# Substitutions in a minibinder against Na(+)-translocating NADH-quinone reductase subunit B

The target was Na(+)-translocating NADH-quinone reductase subunit B from Pseudoalteromonadaceae.

Target sequence: MKHRLSHLNFNDIEIPEVNIHSFEMGDYLLEVDYNDHKGYVFDDQDNIVKFRNVTQVKEALNECRVKHAYLVHQSAYDEMCGGAEGNSSELKIELNFKH

Starting binder: SELERELARIKRLIRLAKKNMRQNDRKKKFIERDREETLERYAETGDEDLKDDAEVFASMIEYIEIEIELLEDLKERLKAEYAEVLAEYEAENQ

Backbone model:
């Protein structure tokens, strides 16, 4: 399920969860849980939106309310060792998203 | 054969461990850059939220560093397993 950045940053919108995925290609990717749908955020040209730093994410969401925001890392070691029963090997560390 | 399939499996896992180590090293460097830039802005503005962000980045960097060490250890264990299976395979084909 996709979200569109142009549809999110309004003062009457509350986003329960924002996940900022660090990516080895030198970008952050933004995933939001909103309207009971968790999905990555895309621009109006259907390209995944990429951010250089966390500050850019905060600015992109500066008018809406974000309840919880996390920096997310997917552990490759856990996936190789356990093959976990389909469970995510995510590490999430909460960030302070004021307003 | 079973041993040939096992050698191929272990070799794939060794390659995957190496790939994951490189990917994590690049991710670490990207987050380190964000942390450095964030601390520069903190020094310029005095905004304590930026200092808190830098602490989150430092924690994530530490986790990634530990994971790279664990991946290196896994890679070495896989190389040892490969050598054992290879020796068995060579013994069967003499």
């Amino acid at each position: 399920m996709k979200h569109r950045l142009s549809h999110l940053n309004f003062n009457d919108i509350e986003i329960p969860e924002v996940n900022i995925h660090s990516f080895e290609m030198g970008d952050y990717l933004l995933e939001v849980d909103y309207n009971d749908h968790k999905g990555y955020v895309f621009d109006d040209q259907d390209n995944i939106v990429k951010f250089r730093n966390v500050t850019q994410v905060k600015e992109a969401l500066n008018e809406c309310r974000v309840k919880h925001a996390y920096l997310v890392h997917q552990s490759a070691y856990d996936e190789m060792c356990g093959g976990a029963e389909g469970n995510s090997s995510e590490l999430k560390i909460e960030l302070n998203f004021k307003h | 054969s079973e041993l040939e399939r096992e050698l191929a499996r272990i070799k794939r896992l060794i390659r995957l461990a190496k790939k994951n180590m490189r990917q994590n090293d690049r991710k670490k460097k990207f987050i380190e850059r964000d942390r450095e830039e964030t601390l520069e802005r903190y020094a310029e503005t005095g905004d304590e939220d930026l200092k808190d962000d830098a602490e989150v980045f430092a924690s994530m960097i530490e986790y990634i560093e530990i994971e790279i060490e664990l991946l290196e250890d896994l890679k070495e264990r896989l190389k040892a397993e490969y050598a054992e299976v290879l020796a068995e395979y060579e013994a069967e084909n003499q």

All structures and binding effects were predicted computationally, not measured.

## Trial 1: I31G/L71V

With I31G/L71V, predicted binding weakened relative to the parent (the best design so far, here the starting binder). Glycine, which has no side chain and tends to destabilize helices, gave up the contact between binder Ile31 and target Ser22. Binder Val71 still met target Tyr77 and added Met80, but binder Leu16 and Ala17 lost that methionine.

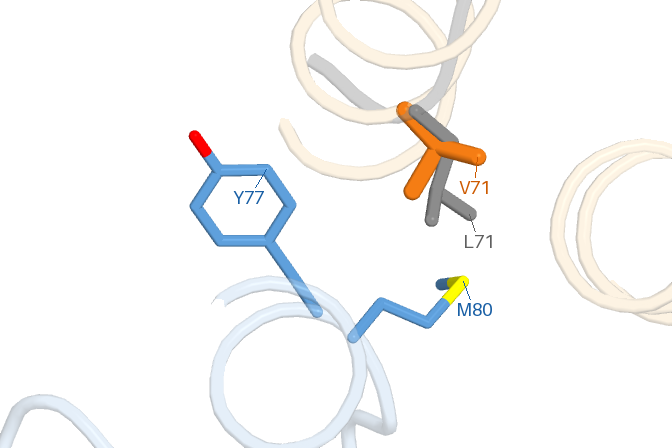
L71V beside target Tyr77 and Met80, with the old side chain in gray, the new one in orange and target residues in blue. These views use one predicted model apiece and draw its polar contacts as dashes; the text counts only contacts that most of the models share.

## Trial 2: R33E/D34L/S59Y/M60I

R33E/D34L/S59Y/M60I was predicted to bind far less tightly than the parent, and no reliable complex emerged. Binder Asp34 had hydrogen-bonded to target Tyr28 and the Val54 backbone, which a leucine side chain cannot do. Binder Met60 had lain against target Leu71, His73, Leu91 and Ile93, a surface that branched isoleucine may fit poorly.

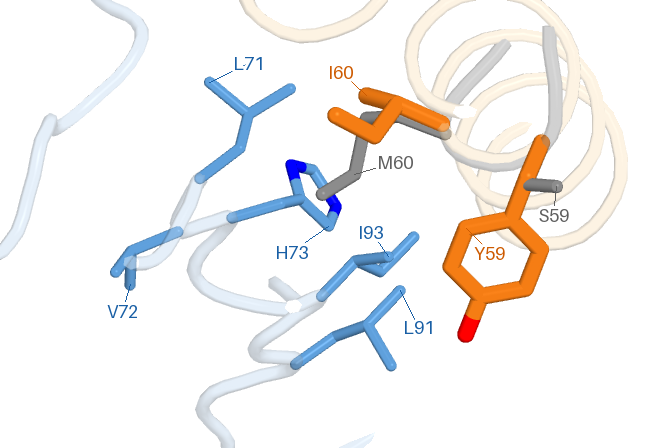
M60I and S59Y, overlaid on the parent's pose, near target Leu71, Val72, His73, Leu91 and Ile93.

## Trial 3: L16M/S59Q

Versus the parent, L16M/S59Q bound better in the model and was carried forward. Binder Met16 rested on target Met80 as leucine had, while Gln59, like serine, only grazed target Ile93. Flexible methionine may fit its nonpolar neighbor better, and glutamine favors helices more than serine does, but the contacts did not explain the gain.

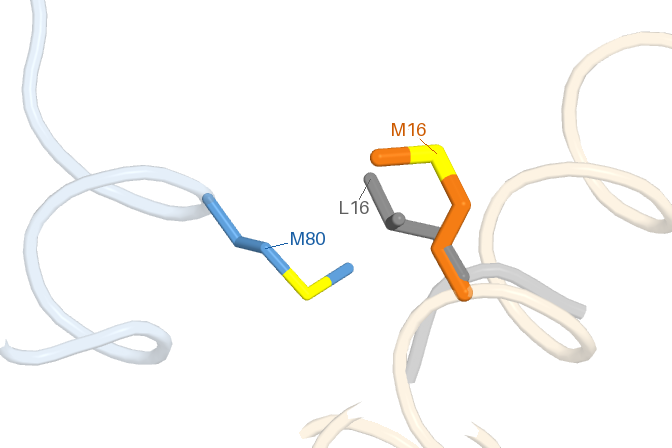
L16M beside target Met80.

## Trial 4: A17I/F30M/E37Q/L70F

Under A17I/F30M/E37Q/L70F, predicted affinity went down. Neutral Gln37 could not retain the salt bridge from binder Glu37 to target Arg52, a possible cause. Binder Met30 kept the phenylalanine's contacts with target Gly26, Asp27 and Tyr28 and added Ser22. Binder Ile17 and Phe70 stayed against target Met80 and Tyr77, respectively, although binder Glu67 lost its hydrogen bond to the Tyr77 backbone.

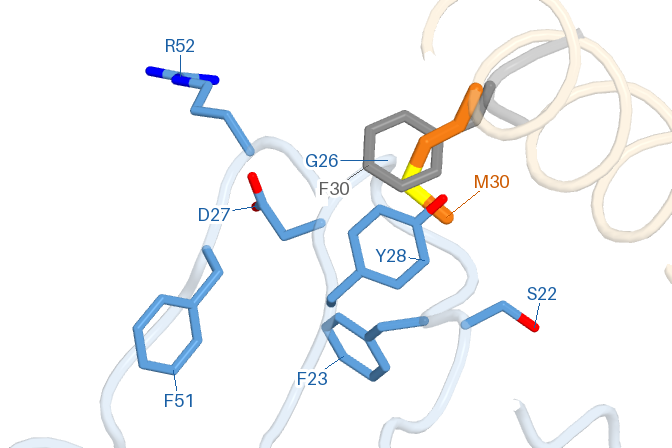
F30M among target Ser22, Gly26, Asp27, Tyr28 and Arg52.

## Trial 5: M21R/L71Y

According to the structural model, M21R/L71Y decreased binding. Binder position 21 had no consistent target contact as either residue. Binder Tyr71 stayed against target Tyr77 and added a hydrogen bond to its backbone, but the binder's Ala17 lost target Met80, and its Asn20 and Glu67 lost interactions with target Ala76. The larger ring may have displaced these neighbors.

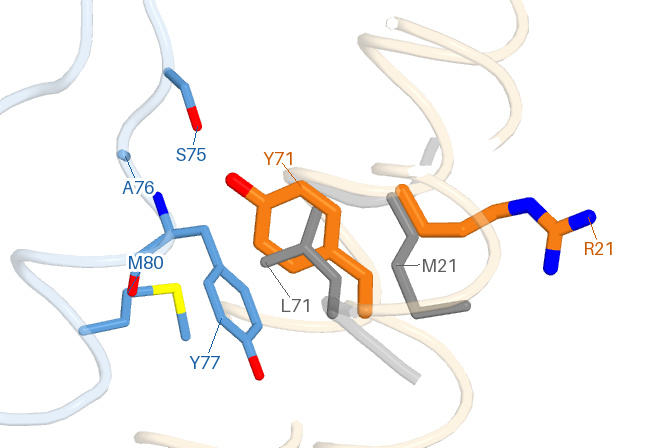
L71Y and M21R near target Ser75, Ala76, Tyr77 and Met80.

## Trial 6: N20W/N24S/F30D/L71Y

With N20W/N24S/F30D/L71Y, predicted binding weakened sharply, and the binder's position became uncertain. Binder Phe30 had covered target Gly26, Asp27 and Tyr28, so aspartate there could bring like charges together. Tryptophan may also have been too large where binder Asn20 had met target Ala76. Neither explanation could be separated from the other substitutions.

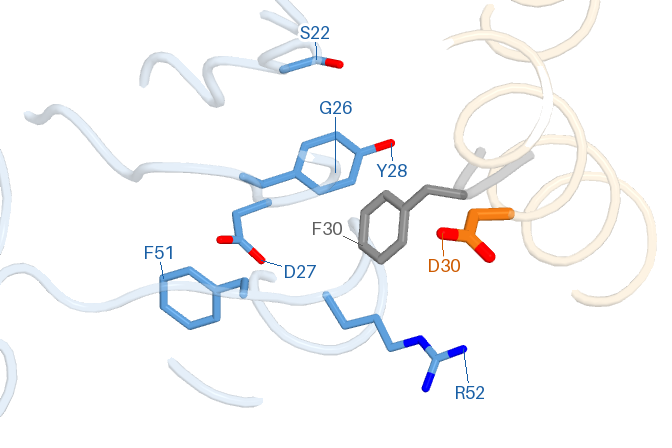
F30D near target Gly26, Asp27, Tyr28 and Arg52.

## Trial 7: E67D/L74M

E67D/L74M was predicted to bind about as tightly as the parent and was not retained. Despite being shorter, binder Asp67 preserved the hydrogen bonds to target His73 and the Ala76 and Tyr77 backbone, and added one to Ser75. Binder Met74 kept target Tyr77 and Met80 but lost Cys81. Preserving the carboxylate and the nonpolar contact probably limited the effect.

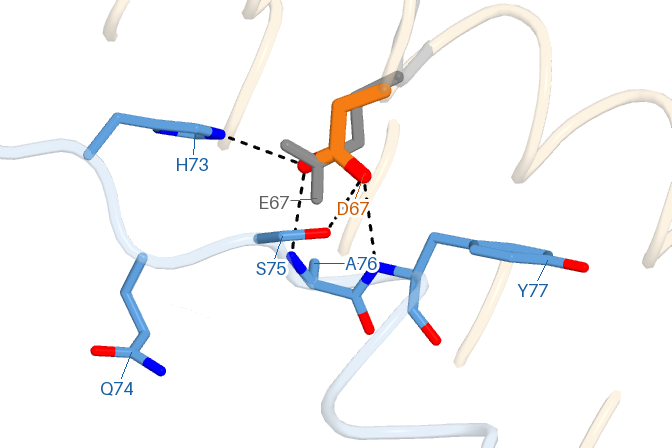
E67D beside target His73, Ser75, Ala76 and Tyr77.

## Trial 8: K28I/R33K

Versus the parent, K28I/R33K bound about equally well in the model and was set aside. Binder position 28 remained off the interface. Lys33 no longer sat close to the like-charged target Arg52, as binder Arg33 had, but the salt bridge from binder Glu37 to Arg52 also disappeared. These effects may have offset each other.

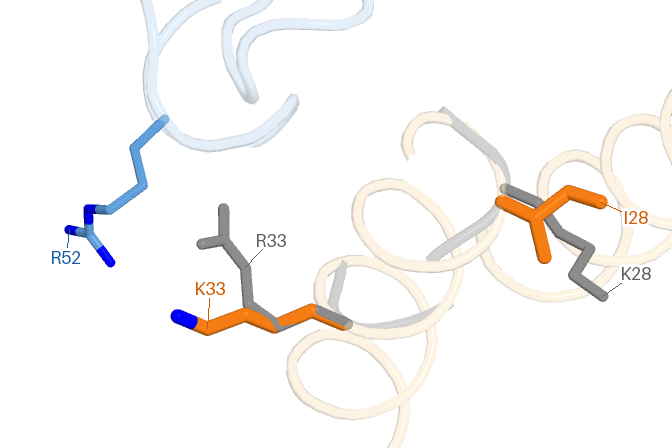
R33K and K28I, shown with target Arg52.

## Trial 9: Q23E/R33Q

Under Q23E/R33Q, computed affinity fell. Binder Gln23 had rested against target Glu24, and glutamate placed a second negative charge there. Binder Gln33 removed the like-charge pairing with target Arg52, and binder Asp49 gained a salt bridge to target Lys98. The new repulsion at Glu24 plausibly outweighed both.

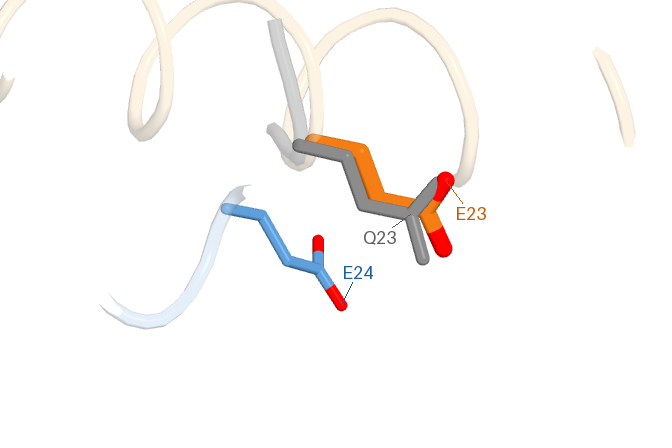
Q23E beside target Glu24.

## Trial 10: E37N/I64F

According to the structural model, E37N/I64F greatly decreased binding. Binder Asn37 lost the salt bridge to target Arg52 and found no other steady partner. Binder Phe64 met target His73 as isoleucine had, but binder Phe30 and Asp34 no longer lay against target Tyr28. The bulkier ring and the missing charge may together have shifted the first helix.

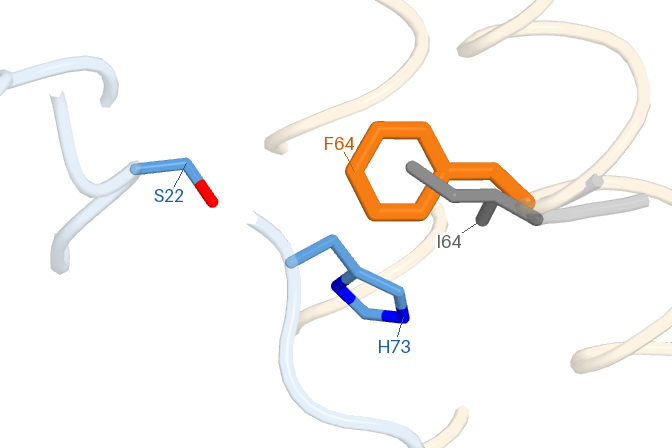
I64F near target Ser22 and His73.

## Trial 11: A17L/D34T/F57L/E67Y

With A17L/D34T/F57L/E67Y, predicted binding weakened severely, leaving no dependable binding mode. The variant replaced the hydrogen-bonding carboxylates of binder Asp34 and Glu67 together. It also shrank binder Phe57, which had covered target Val54 and Leu71, and enlarged binder Ala17 beside target Met80. Any of these could have contributed.

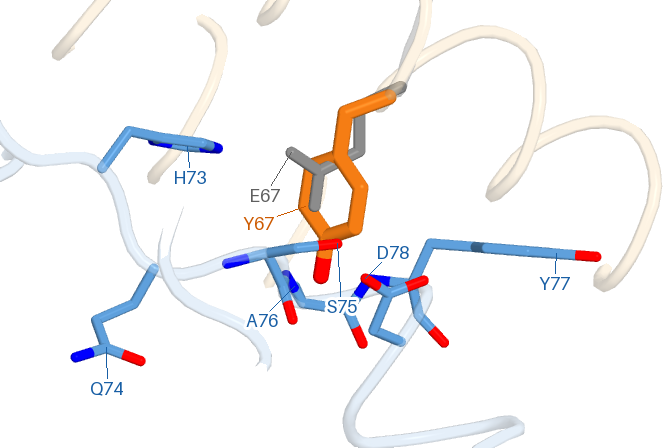
E67Y, overlaid on the parent's pose, near target His73, Ser75, Ala76 and Tyr77.

## Trial 12: K27Y/E67F

K27Y/E67F was predicted to bind far more weakly, and the model could not place it with confidence. Binder Lys27 and Glu67 had both hydrogen-bonded to target His73. Phenylalanine cannot take over that bond or accept those from the target's Ala76 and Tyr77 backbone. Alongside the tolerated E67D, this suggested that the site suits a carboxylate better than a ring.

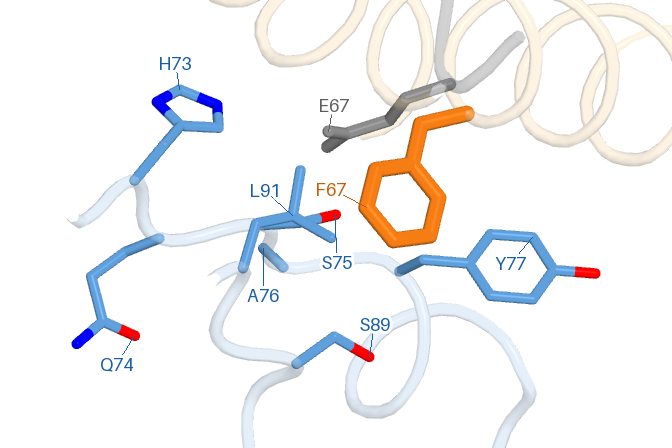
E67F near target His73, Ser75, Ala76 and Tyr77.

## Trial 13: E37I/L74N

Versus the parent, E37I/L74N bound much worse in the model. Binder Ile37 could not pair with target Arg52. Binder Leu74 had covered target Tyr77, Met80 and Cys81, whereas polar asparagine reached only Cys81. Losing a charge pair and a hydrophobic contact together probably accounted for the large decline.

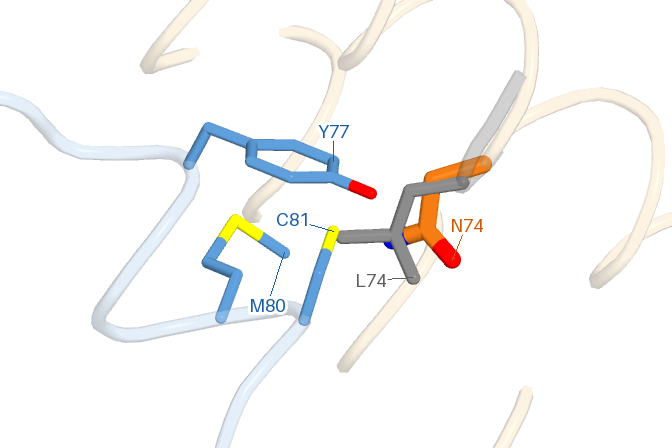
L74N beside target Tyr77, Met80 and Cys81.

## Trial 14: N24D/L70I/L71E/L74I

Under N24D/L70I/L71E/L74I, predicted affinity went down. Binder Glu71 lost the leucine's contact with target Tyr77 and lay against Met80, a nonpolar setting likely to disfavor a charge. Binder Ile70 and Ile74 retained target Tyr77, although Ile74 no longer reached Cys81. Binder Asp24 only brushed target His73.

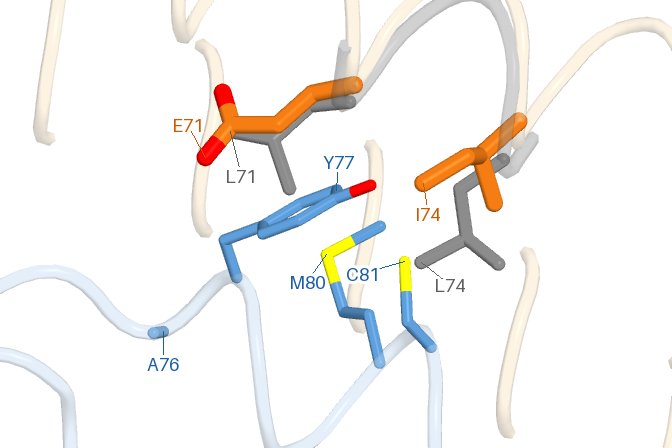
L74I and L71E near target Ala76, Tyr77, Met80 and Cys81.

## Trial 15: N20V/Q23N/V56I/L74W

According to the structural model, N20V/Q23N/V56I/L74W greatly decreased binding. Binder Ile56 kept target Ile93 and Leu95 but lost target Leu71, and binder Trp74 kept target Met80 and Cys81 but lost Tyr77. Both larger side chains may have fitted poorly. New contacts, from binder Val20 to target Met80 and a hydrogen bond from binder Asn23 to target Glu24, evidently did not compensate.

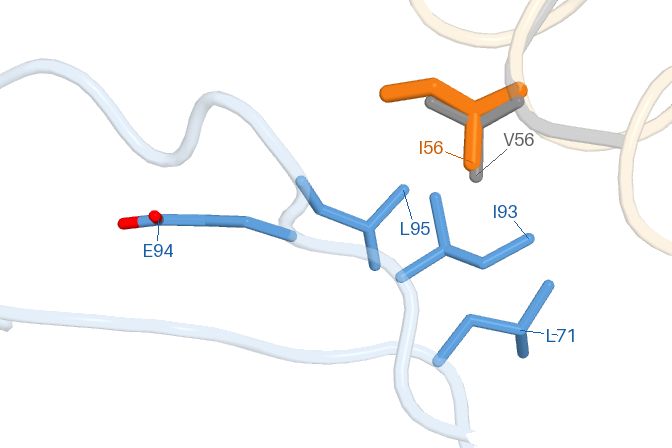
V56I beside target Leu71, Ile93 and Leu95.

## Trial 16: D34Y/E37G/Q59M/M60L

With D34Y/E37G/Q59M/M60L, computed binding weakened substantially. Binder Tyr34 exchanged the hydrogen bonds to target Tyr28 and Val54 for bonds to Thr55, and Gly37 abolished the salt bridge to target Arg52. Binder Leu60, shorter than methionine, kept target Leu71 and His73 but missed Leu91 and Ile93. Binder Met59 did reach target Ile93, apparently too little to offset these losses.

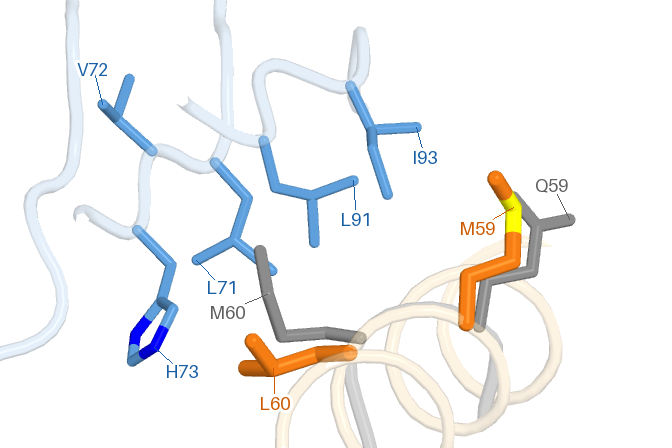
M60L and Q59M near target Leu71, His73, Leu91 and Ile93.

## Trial 17: Q23K/K28V/I31L/L70Q

Q23K/K28V/I31L/L70Q was predicted to bind more tightly and became the new parent. Binder Lys23 formed a salt bridge with target Glu24, where glutamine had made only nonionic contact. Together with the decline seen with Q23E/R33Q, this suggested a preference for positive charge, although no variant isolated it.

Binder Val28 stayed off the interface, Leu31 traded target Ser22 for a glancing contact with Tyr28, and Gln70 still lay against target Tyr77. Elsewhere, binder Phe30 moved from target Asp27 and Tyr28 toward Met25, and binder Asp49 gained a hydrogen bond to target His99.

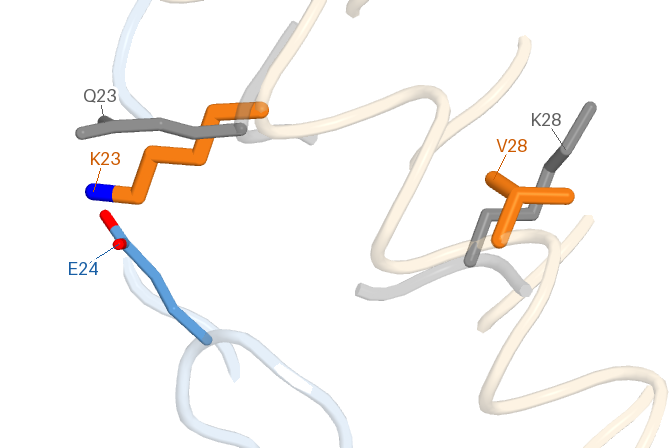
Q23K and K28V, shown with target Glu24.

## Trial 18: N20S/L31I/E37R/M60W

Versus the new parent, N20S/L31I/E37R/M60W bound far worse in the model. Binder Arg37 reversed the charge that had paired with target Arg52 and made no steady contact. Binder Trp60 reached target Ser22 and Tyr28 and hydrogen-bonded to the Val72 backbone, but lost His73 and Leu91, so it may have been too bulky to sit as methionine had. Binder Ser20 nearly lost target Ala76, and Ile31 only grazed target Tyr28.

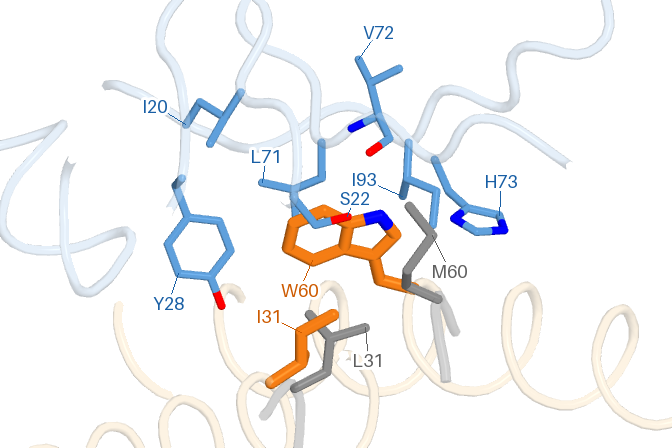
M60W and L31I among target Ser22, Tyr28, Leu71, Val72, His73 and Ile93.

## Trial 19: V56P/Q70R

Under V56P/Q70R, predicted affinity declined. Binder Pro56 kept target Ile93 and Leu95 but lost target Leu71, and proline may also have distorted the second helix. Binder Arg70 remained against target Tyr77, while binder Asp49 exchanged its hydrogen bond to target His99 for a salt bridge to Lys98.

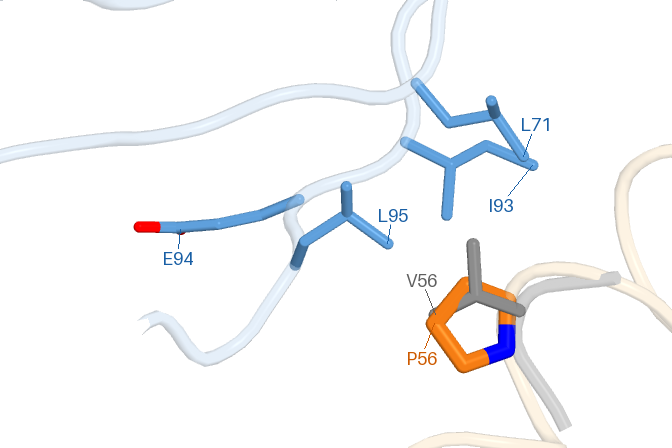
V56P beside target Leu71, Ile93 and Leu95.

## Best design and target preferences

The best design came from trial 17 and carried L16M/Q23K/K28V/I31L/S59Q/L70Q. It had a confidently modelled interface and was predicted to bind better than the starting binder.

Final binder: SELERELARIKRLIRMAKKNMRKNDRKVKFLERDREETLERYAETGDEDLKDDAEVFAQMIEYIEIEIEQLEDLKERLKAEYAEVLAEYEAENQ

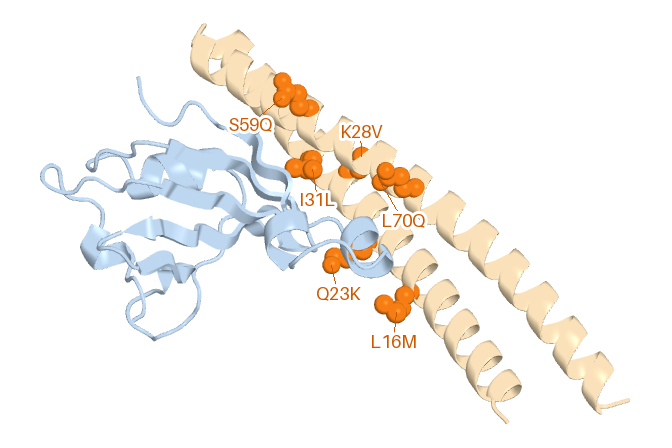
The final complex, with the target in pale blue, the binder in pale orange and side chains that differ from the start as orange spheres.

Because substitutions were always combined, preferences at single positions remain inferences. Against the target's strand surface of Leu71, His73, Leu91 and Ile93, the predictions favored long, flexible methionine at binder position 60, flanked by Val56, Phe57 and Ile64. At the target's Tyr77 and Met80, they favored medium-sized nonpolar binder residues: leucine at 71, leucine or methionine at 74 and methionine at 16, with small Ala17 alongside. Binder position 70 accepted polar glutamine.

The favored polar contacts joined binder Asp34 to target Tyr28, binder Lys27 to target His73, and a carboxylate at binder position 67 to target His73 and the Ala76 and Tyr77 backbone. Complementary charges were also favored, with binder Lys23 opposite target Glu24 and binder Glu37 opposite target Arg52. Every variant that replaced Glu37 had weaker predicted binding, although the salt bridge itself was once lost without a net cost.

The predictions argued against replacing binder Asp34 or Met60, and against placing rings at binder position 67, an acid at 23, proline at 56, or a polar or very bulky side chain at 74. Added contacts did not by themselves mark a better design, as several variants gained new ones while giving up established interactions and were predicted to bind worse.